# Fitting a Minibinder to a DNA Alkylation Repair Protein

This site on a DNA alkylation repair protein mixes acidic side chains, which prefer water or a polar partner, with aromatic and other nonpolar ones, which prefer burial. A two-helix minibinder must accommodate both.

Target sequence: MTYTQIIRELRSLANPRAVEGMARYGINPKNTLGVSIPTLRKIAKRVGKDHMLAQRLWRSGIHEARILAGFIDDPSAITETQMERWASDFDSWDVTDQVCSNLFDNS

Starting binder sequence: RRRRAFAKIYDIAYRMLERGERRRERAERSADYGSGEFYRAIVALARQEASLERLLARLERRIR

This is the structural model for those sequences.
């Protein structure tokens, strides 16, 4: 899947009602679509591992694209500089936990 | 290995934990104490804190 296809699919799955609930639980609602983790895992399985695509998804600033980037990035390809850059962008506990668990801890 | 990156992530996660604890404490003092929605919110915040505490413990091992 291309970057544009992924972003289009994420936006098509937006759930504004879920976003309202996320803010109540301390998830930053800025640039958040409300797409569930199980749905993001299904997308990641179709995409596979792709380091360059993951970096592009991260730069989008979209909450769910950043979780997805953590699923599809290649742990053998990431650098300490990348880890520091992504960490500087962490503003929600769920992104932090998912990226660490699925990517950084495996590097 | 990569101790600098993990130390930075630890600081960020620790600040997230502190903010979550303050949010939960404020919720516990709310006028809606005792409702079903109130208890679900408190449980969700407590689970977030537990997840961050486990993350901090893992990160600490990568730093030291």

All structures and outcomes here are computed rather than measured, so real binding may differ. Each step mutates the current lead, the best binder so far.

## 1. p.Arg2Asn

Binder loop residue Arg2 touches target Ile78, Thr79 and Met83, and hydrogen-bonds to Ser107 and the Ile78 backbone. Is p.Arg2Asn worth pursuing?

Prediction: Yes, modelled binding improves, and the mutation is kept. Asn2 retains the Ser107 bond and rests against target Glu80 and Met83, where a shorter polar side chain may fit better.

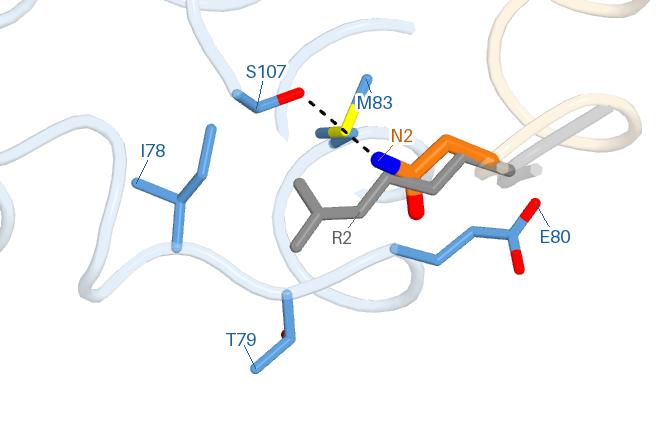
p.Arg2Asn, with the old side chain gray, the new one orange, and target Ile78, Thr79, Glu80, Met83 and Ser107 blue. Here and below, any dashes link polar atoms that lie close in one sampled model; the text follows the consensus of the predictions, so the two can differ.

## 2. p.Ala13Val

Ala13, in binder helix 1, has no stable target contact. Briefly: p.Ala13Val and binding?

Prediction: No clear effect, so the lead stands. Val13 only grazes target Thr96, and contacts gained and lost elsewhere may cancel out.

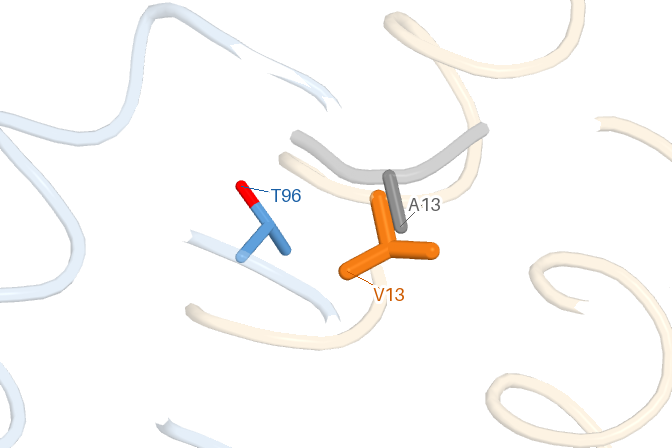
p.Ala13Val beside target Thr96.

## 3. p.Ile9Asn

Ile9, in binder helix 1, nestles against target Phe90 and Phe104. Does p.Ile9Asn reduce binding?

Prediction: Yes, computed binding falls sharply, and Ile9 stays. The variant cannot be placed reliably, probably because a polar amide suits this aromatic patch poorly.

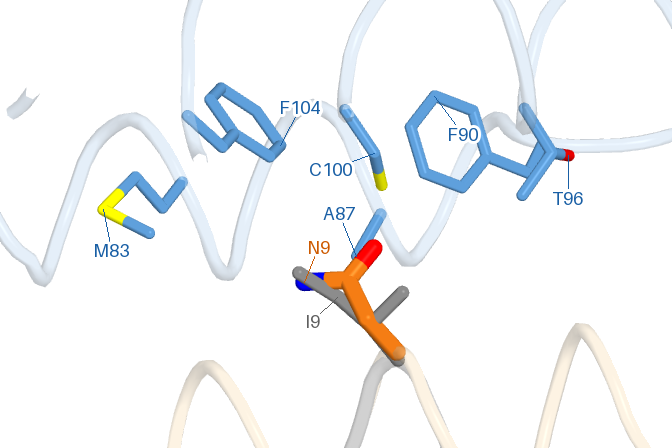
p.Ile9Asn overlaid on the lead's pose, with target Met83, Ala87, Phe90, Thr96, Cys100 and Phe104.

## 4. p.Ala46Ser

Ala46, in binder helix 2, makes no lasting target contact. Is p.Ala46Ser worth pursuing?

Prediction: Not for binding, which is expected to stay similar. Ser46 also finds no partner and is not adopted.

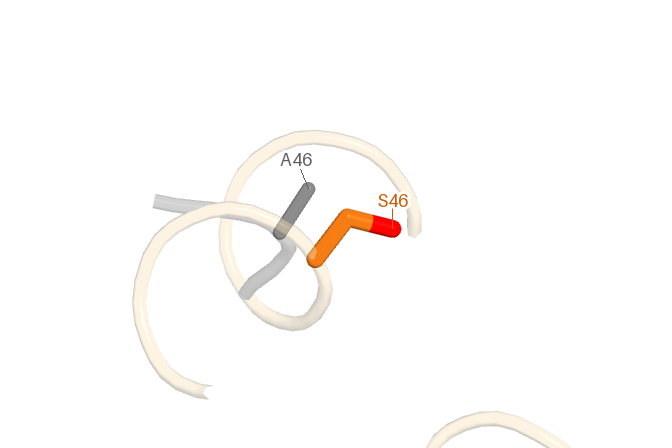
p.Ala46Ser, with no target residue close enough to draw.

## 5. p.Ala5Ile, p.Ile12Pro and p.Ala41Val

In binder helix 1, Ala5 touches target Glu80 and Met83, its backbone hydrogen-bonding to Glu80, while Ile12 meets target Ala87. Ala41, in helix 2, brushes target Tyr25. Briefly: this trio and binding?

Prediction: It greatly impairs modelled binding and is dropped. No dependable binding arrangement emerges. Proline may disrupt the helix, or the larger side chains may crowd the interface, but no mutation is tested alone.

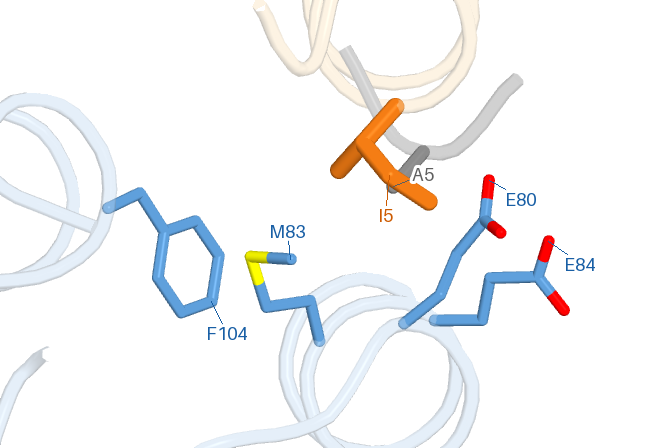
p.Ala5Ile with target Glu80, Met83, Glu84 and Phe104.

## 6. p.Asn2His

Binder Asn2 touches target Glu80 and Met83 and hydrogen-bonds to Ser107. Does p.Asn2His reduce binding?

Prediction: No, computed binding holds, and the lead is unchanged. His2 trades the hydrogen bond for contact with target Thr79, perhaps an even exchange.

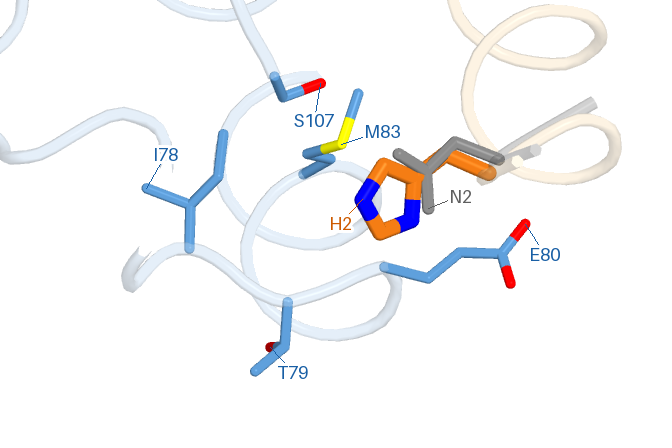
p.Asn2His with target Ile78, Thr79, Glu80, Met83 and Ser107.

## 7. p.Ile9Leu

Binder Ile9 lies against target Phe90 and Phe104. Is p.Ile9Leu worth pursuing?

Prediction: No, it is expected to bind far worse, with no reliable placement, so Ile9 stays. Leucine is similarly nonpolar but branches differently, suggesting that shape matters here as well as hydrophobicity.

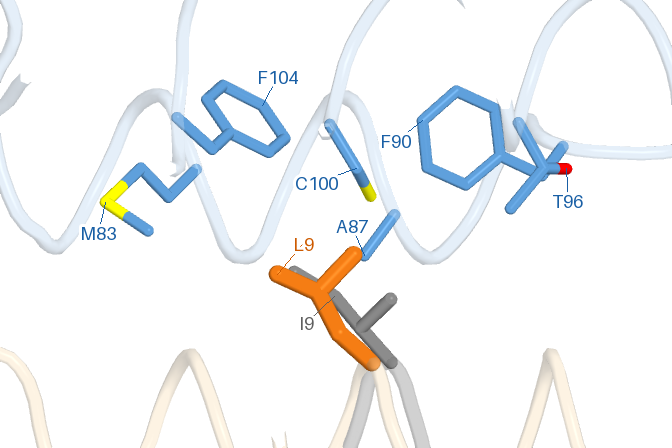
p.Ile9Leu with target Met83, Ala87, Phe90, Thr96, Cys100 and Phe104.

## 8. p.Met16Gln

Met16, in binder helix 1, spans target Phe90, Asp91, Ser92, Trp93 and Thr96. Briefly: p.Met16Gln and binding?

Prediction: It improves modelled binding and joins the lead. Gln16 touches target Trp93 and hydrogen-bonds to Thr96, while binder Ile12 gains target Phe90. These gains may outweigh the lost packing and some lost helix 2 contacts.

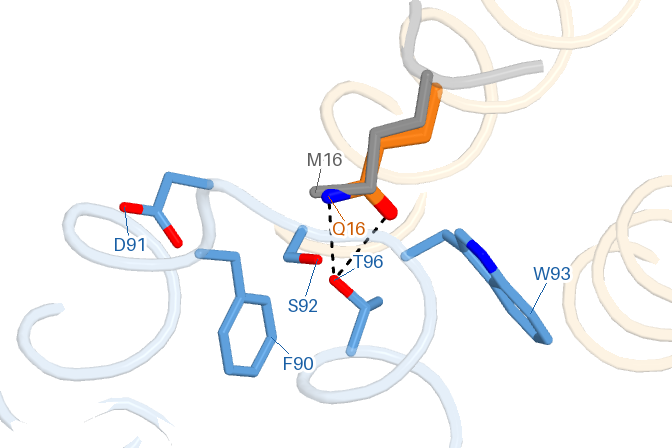
p.Met16Gln with target Phe90, Asp91, Ser92, Trp93 and Thr96.

## 9. p.Asn2His, p.Arg4Lys and p.Lys8Leu

Binder Asn2 touches target Glu80 and Met83. In helix 1, Arg4 forms salt bridges with target Glu80 and Glu84, while Lys8 touches Glu84 and hydrogen-bonds to target Ser88. Do these mutations reduce binding?

Prediction: No, computed binding holds, and none is adopted. Lys4 keeps only a backbone hydrogen bond to Glu80, His2 adds target Thr79, and Leu8 meets target Glu84 and Ala87. New packing may offset the lost polar contacts.

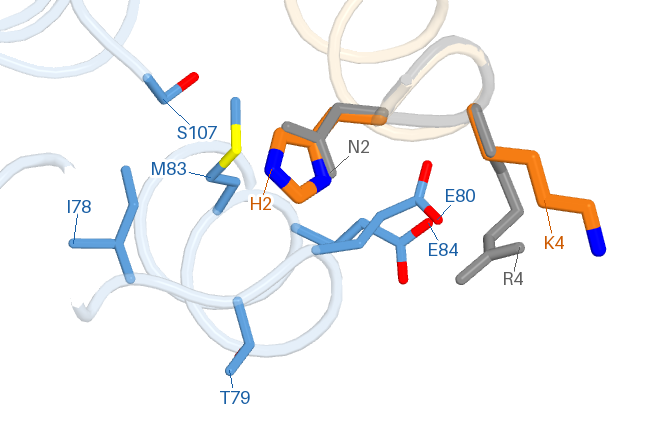
p.Asn2His and p.Arg4Lys with target Ile78, Thr79, Glu80, Met83, Glu84 and Ser107.

## 10. p.Gln48Ser

Gln48, in binder helix 2, leans on target Trp93 and hydrogen-bonds to it. Is p.Gln48Ser worth pursuing?

Prediction: Not for binding, which is modelled as about equal, so Gln48 stays. Ser48 touches Trp93 without the hydrogen bond, suggesting that bond is dispensable.

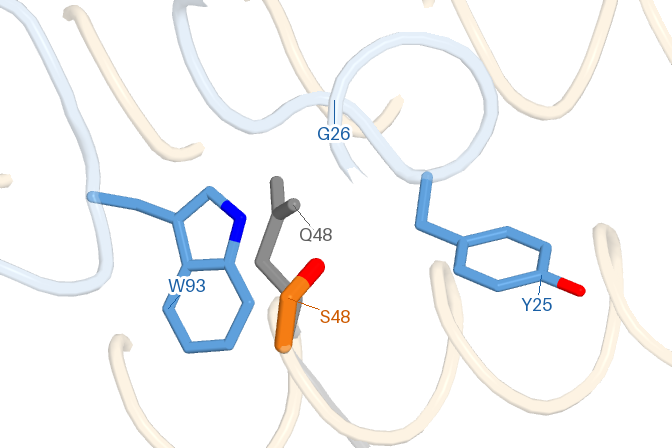
p.Gln48Ser with target Tyr25, Gly26 and Trp93.

## 11. p.Arg1Ser

Arg1, in the binder's opening loop, has no consistent target partner. Briefly: p.Arg1Ser and binding?

Prediction: It improves computed binding and is carried forward. Ser1 also lacks a partner, so contacts do not explain the gain.

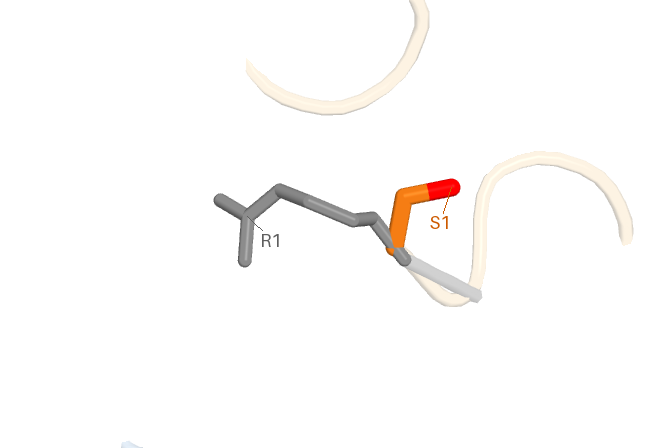
p.Arg1Ser, with no target residue close enough to draw.

## 12. p.Gln48Asp

Binder Gln48 still touches and hydrogen-bonds to target Trp93. Does p.Gln48Asp reduce binding?

Prediction: Yes, expected binding drops steeply, no convincing complex forms, and Gln48 stays. Since the smaller serine is tolerated, the likely problem is negative charge beside an aromatic ring on an acidic surface.

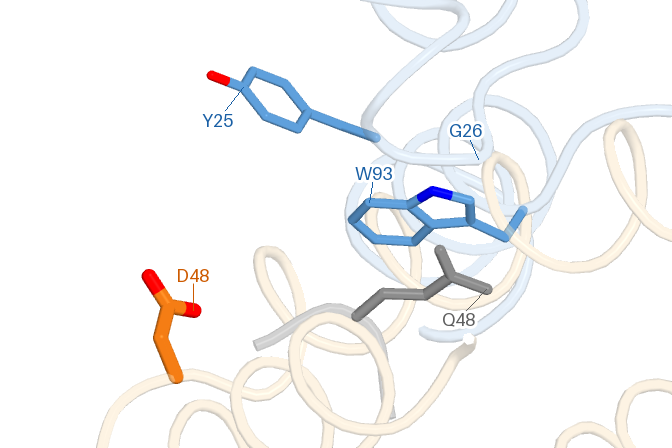
p.Gln48Asp overlaid on the lead's pose, with target Tyr25, Gly26 and Trp93.

## 13. p.Asn2His

In the current lead, Asn2 touches target Glu80 and Met83 and hydrogen-bonds to Ser107. Is p.Asn2His worth pursuing in this background?

Prediction: Not for binding, which is computed to be similar, so Asn2 remains. His2 keeps the packing without the bond, which apparently contributes little.

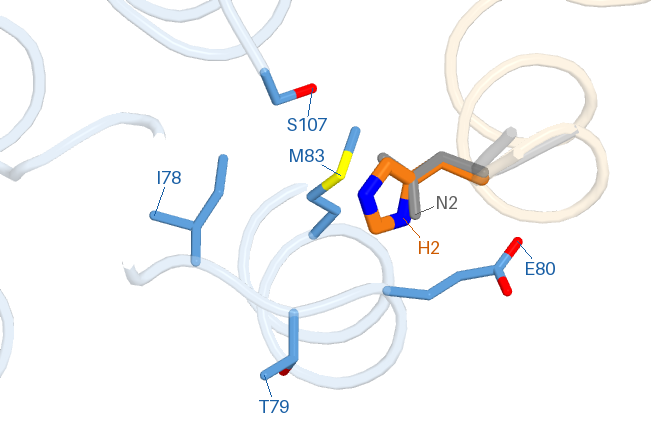
p.Asn2His with target Ile78, Thr79, Glu80, Met83 and Ser107.

## 14. p.Lys8Leu, p.Leu45Phe and p.Ser51Arg

Binder Lys8 hydrogen-bonds to target Ser88 and the Glu84 backbone. In helix 2, Leu45 touches target Tyr25, and Ser51 skims target Trp93 and Asp97. Briefly: this combination and binding?

Prediction: It improves modelled binding, and all three are kept. Leu8 meets target Glu84 and Ala87, Phe45 rests on Tyr25, and Arg51 lies against Trp93 and forms a salt bridge with Asp97. Binder Asn2 loses its bond to target Ser107. The salt bridge and aromatic pairing may both help, but individual contributions are unresolved.

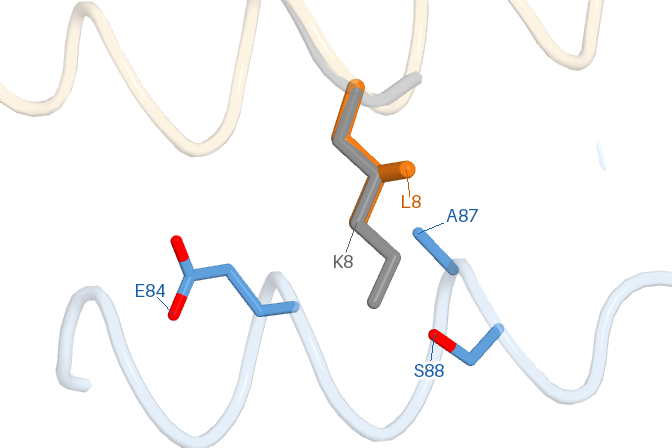
p.Lys8Leu with target Glu84, Ala87 and Ser88.

## 15. p.Leu55Glu

Leu55, in binder helix 2, sits against target Cys100. Does p.Leu55Glu reduce binding?

Prediction: Yes, computed binding is far weaker, with no trustworthy placement, so Leu55 stays. Burying a carboxylate at this nonpolar contact, near target aspartates, is probably costly.

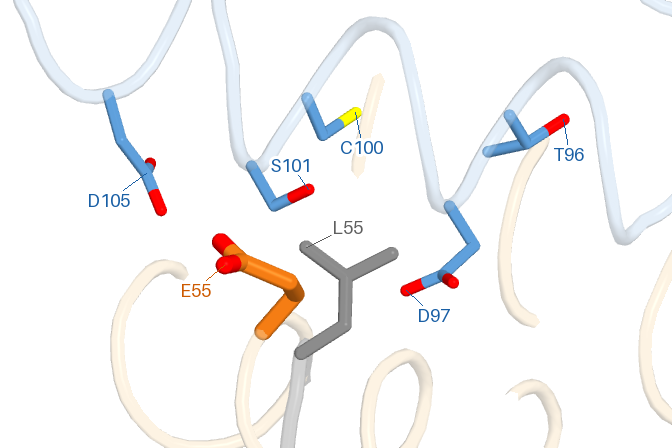
p.Leu55Glu with target Thr96, Asp97, Cys100, Ser101 and Asp105.

## 16. p.Val43Arg

Val43, in binder helix 2, has no persistent target contact. Is p.Val43Arg worth pursuing?

Prediction: Not for binding, which is expected to stay level, so the lead stands. Arg43 likewise finds no partner, and hydrogen bonds gained by binder Asn2 and Arg3 bring no evident benefit.

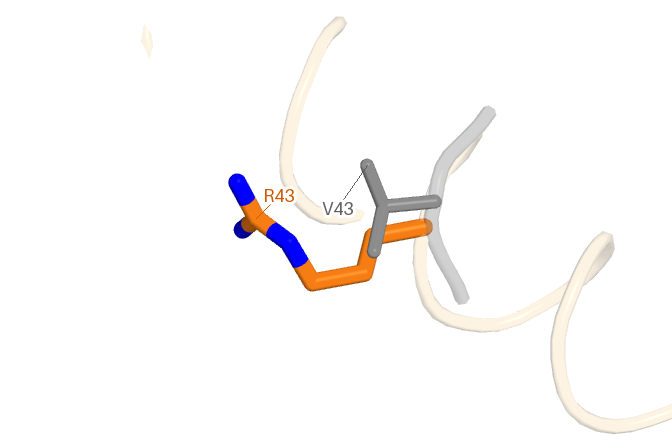
p.Val43Arg, with no target residue close enough to draw.

## 17. p.Arg62Met

Arg62, late in binder helix 2, hydrogen-bonds to the backbone of target Asp105 and Ser107. Briefly: p.Arg62Met and binding?

Prediction: It severely impairs modelled binding and is rejected. Met62 makes no stable contact, and binder Arg4 loses packing and its salt bridge to target Glu80. Methionine's side chain cannot donate hydrogen bonds, so an anchor steadying the wider interface may be gone.

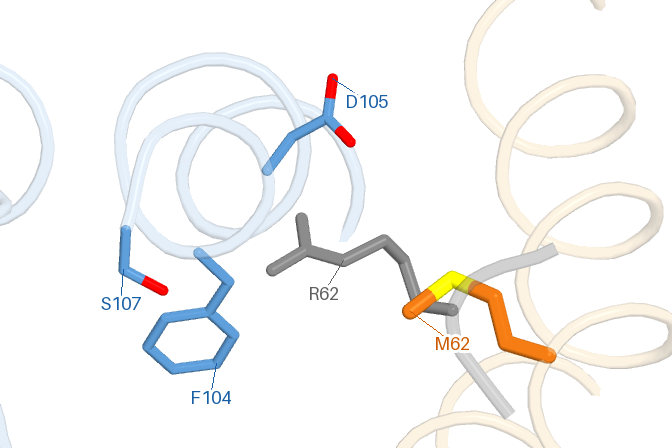
p.Arg62Met with target Phe104, Asp105 and Ser107.

## 18. p.Gln16Met

Binder Gln16 touches target Trp93 and hydrogen-bonds to Thr96. Does p.Gln16Met reduce binding?

Prediction: Yes, expected binding falls, and Gln16 stays. Met16 regains target Phe90, Asp91 and Ser92 but loses the hydrogen bond, again suggesting that the bond outweighs broader contact.

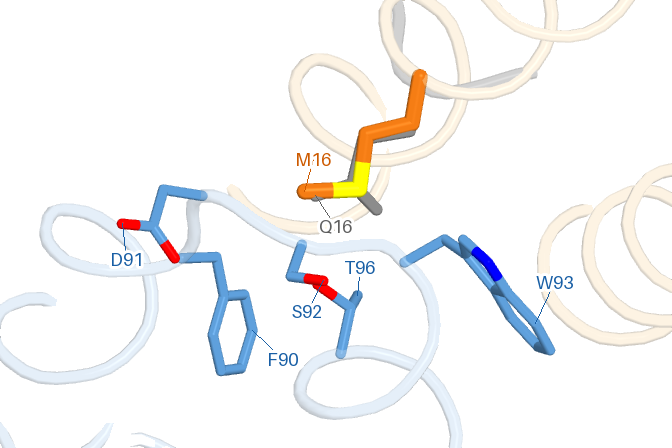
p.Gln16Met with target Phe90, Asp91, Ser92, Trp93 and Thr96.

## 19. p.Asn2His, p.Arg4Lys and p.Arg26Ala

Binder Asn2 touches target Glu80 and Met83, and binder Arg4 forms salt bridges with target Glu80 and Glu84. Arg26, in helix 1, has no regular partner. Is this variant worth pursuing?

Prediction: Not for binding, which is modelled as essentially unchanged, so the lead stands. His2 preserves the packing, Lys4 retains only its backbone bond to Glu80, and Ala26 stays unengaged. The salt bridges appear dispensable in this combination.

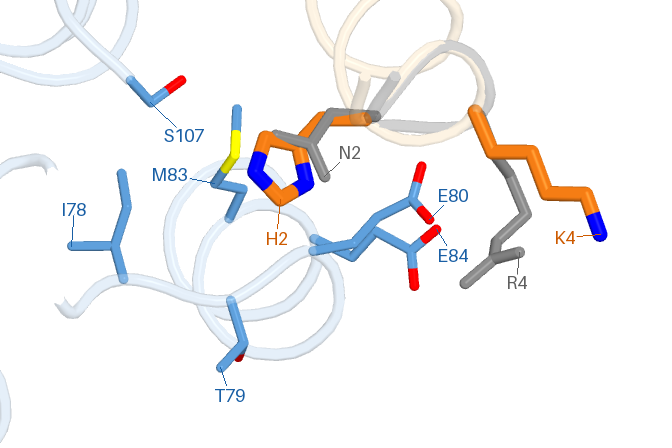
p.Asn2His and p.Arg4Lys with target Ile78, Thr79, Glu80, Met83, Glu84 and Ser107.

## What this target wants

The best design comes from step 14 and carries p.Arg1Ser, p.Arg2Asn, p.Lys8Leu, p.Met16Gln, p.Leu45Phe and p.Ser51Arg. It is predicted to bind far better than the start, with a confidently modelled interface.

Final binder sequence: SNRRAFALIYDIAYRQLERGERRRERAERSADYGSGEFYRAIVAFARQEARLERLLARLERRIR

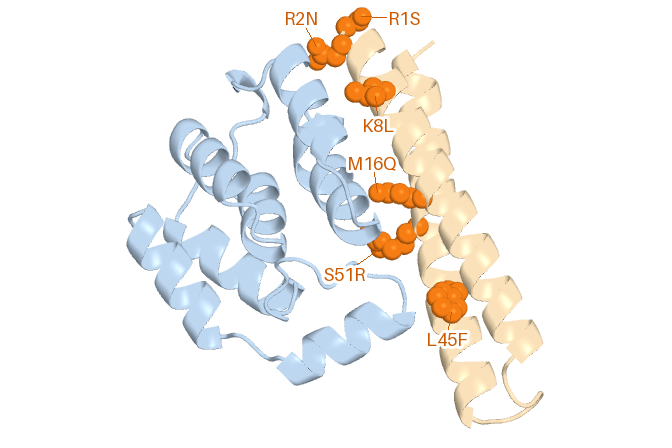
The final complex, with the target pale blue, the binder pale orange, and side chains that differ from the start as orange spheres.

On binder helix 1, the predictions favor isoleucine at 9, against target Ala87 and Phe104, and glutamine at 16, hydrogen-bonding to target Thr96. On helix 2, they favor a neutral residue at 48 beside target Trp93, nonpolar leucine at 55 against target Cys100, and arginine at 62 reaching the target backbone. Binder Leu8, Phe45 and Arg51 are favored as a group.

In the binder's opening loop, the predictions prefer serine at 1 and asparagine or histidine at 2 to arginine. They argue against acidic residues at 48 and 55, asparagine or even leucine at 9, methionine at 62, and the combination that puts proline into helix 1.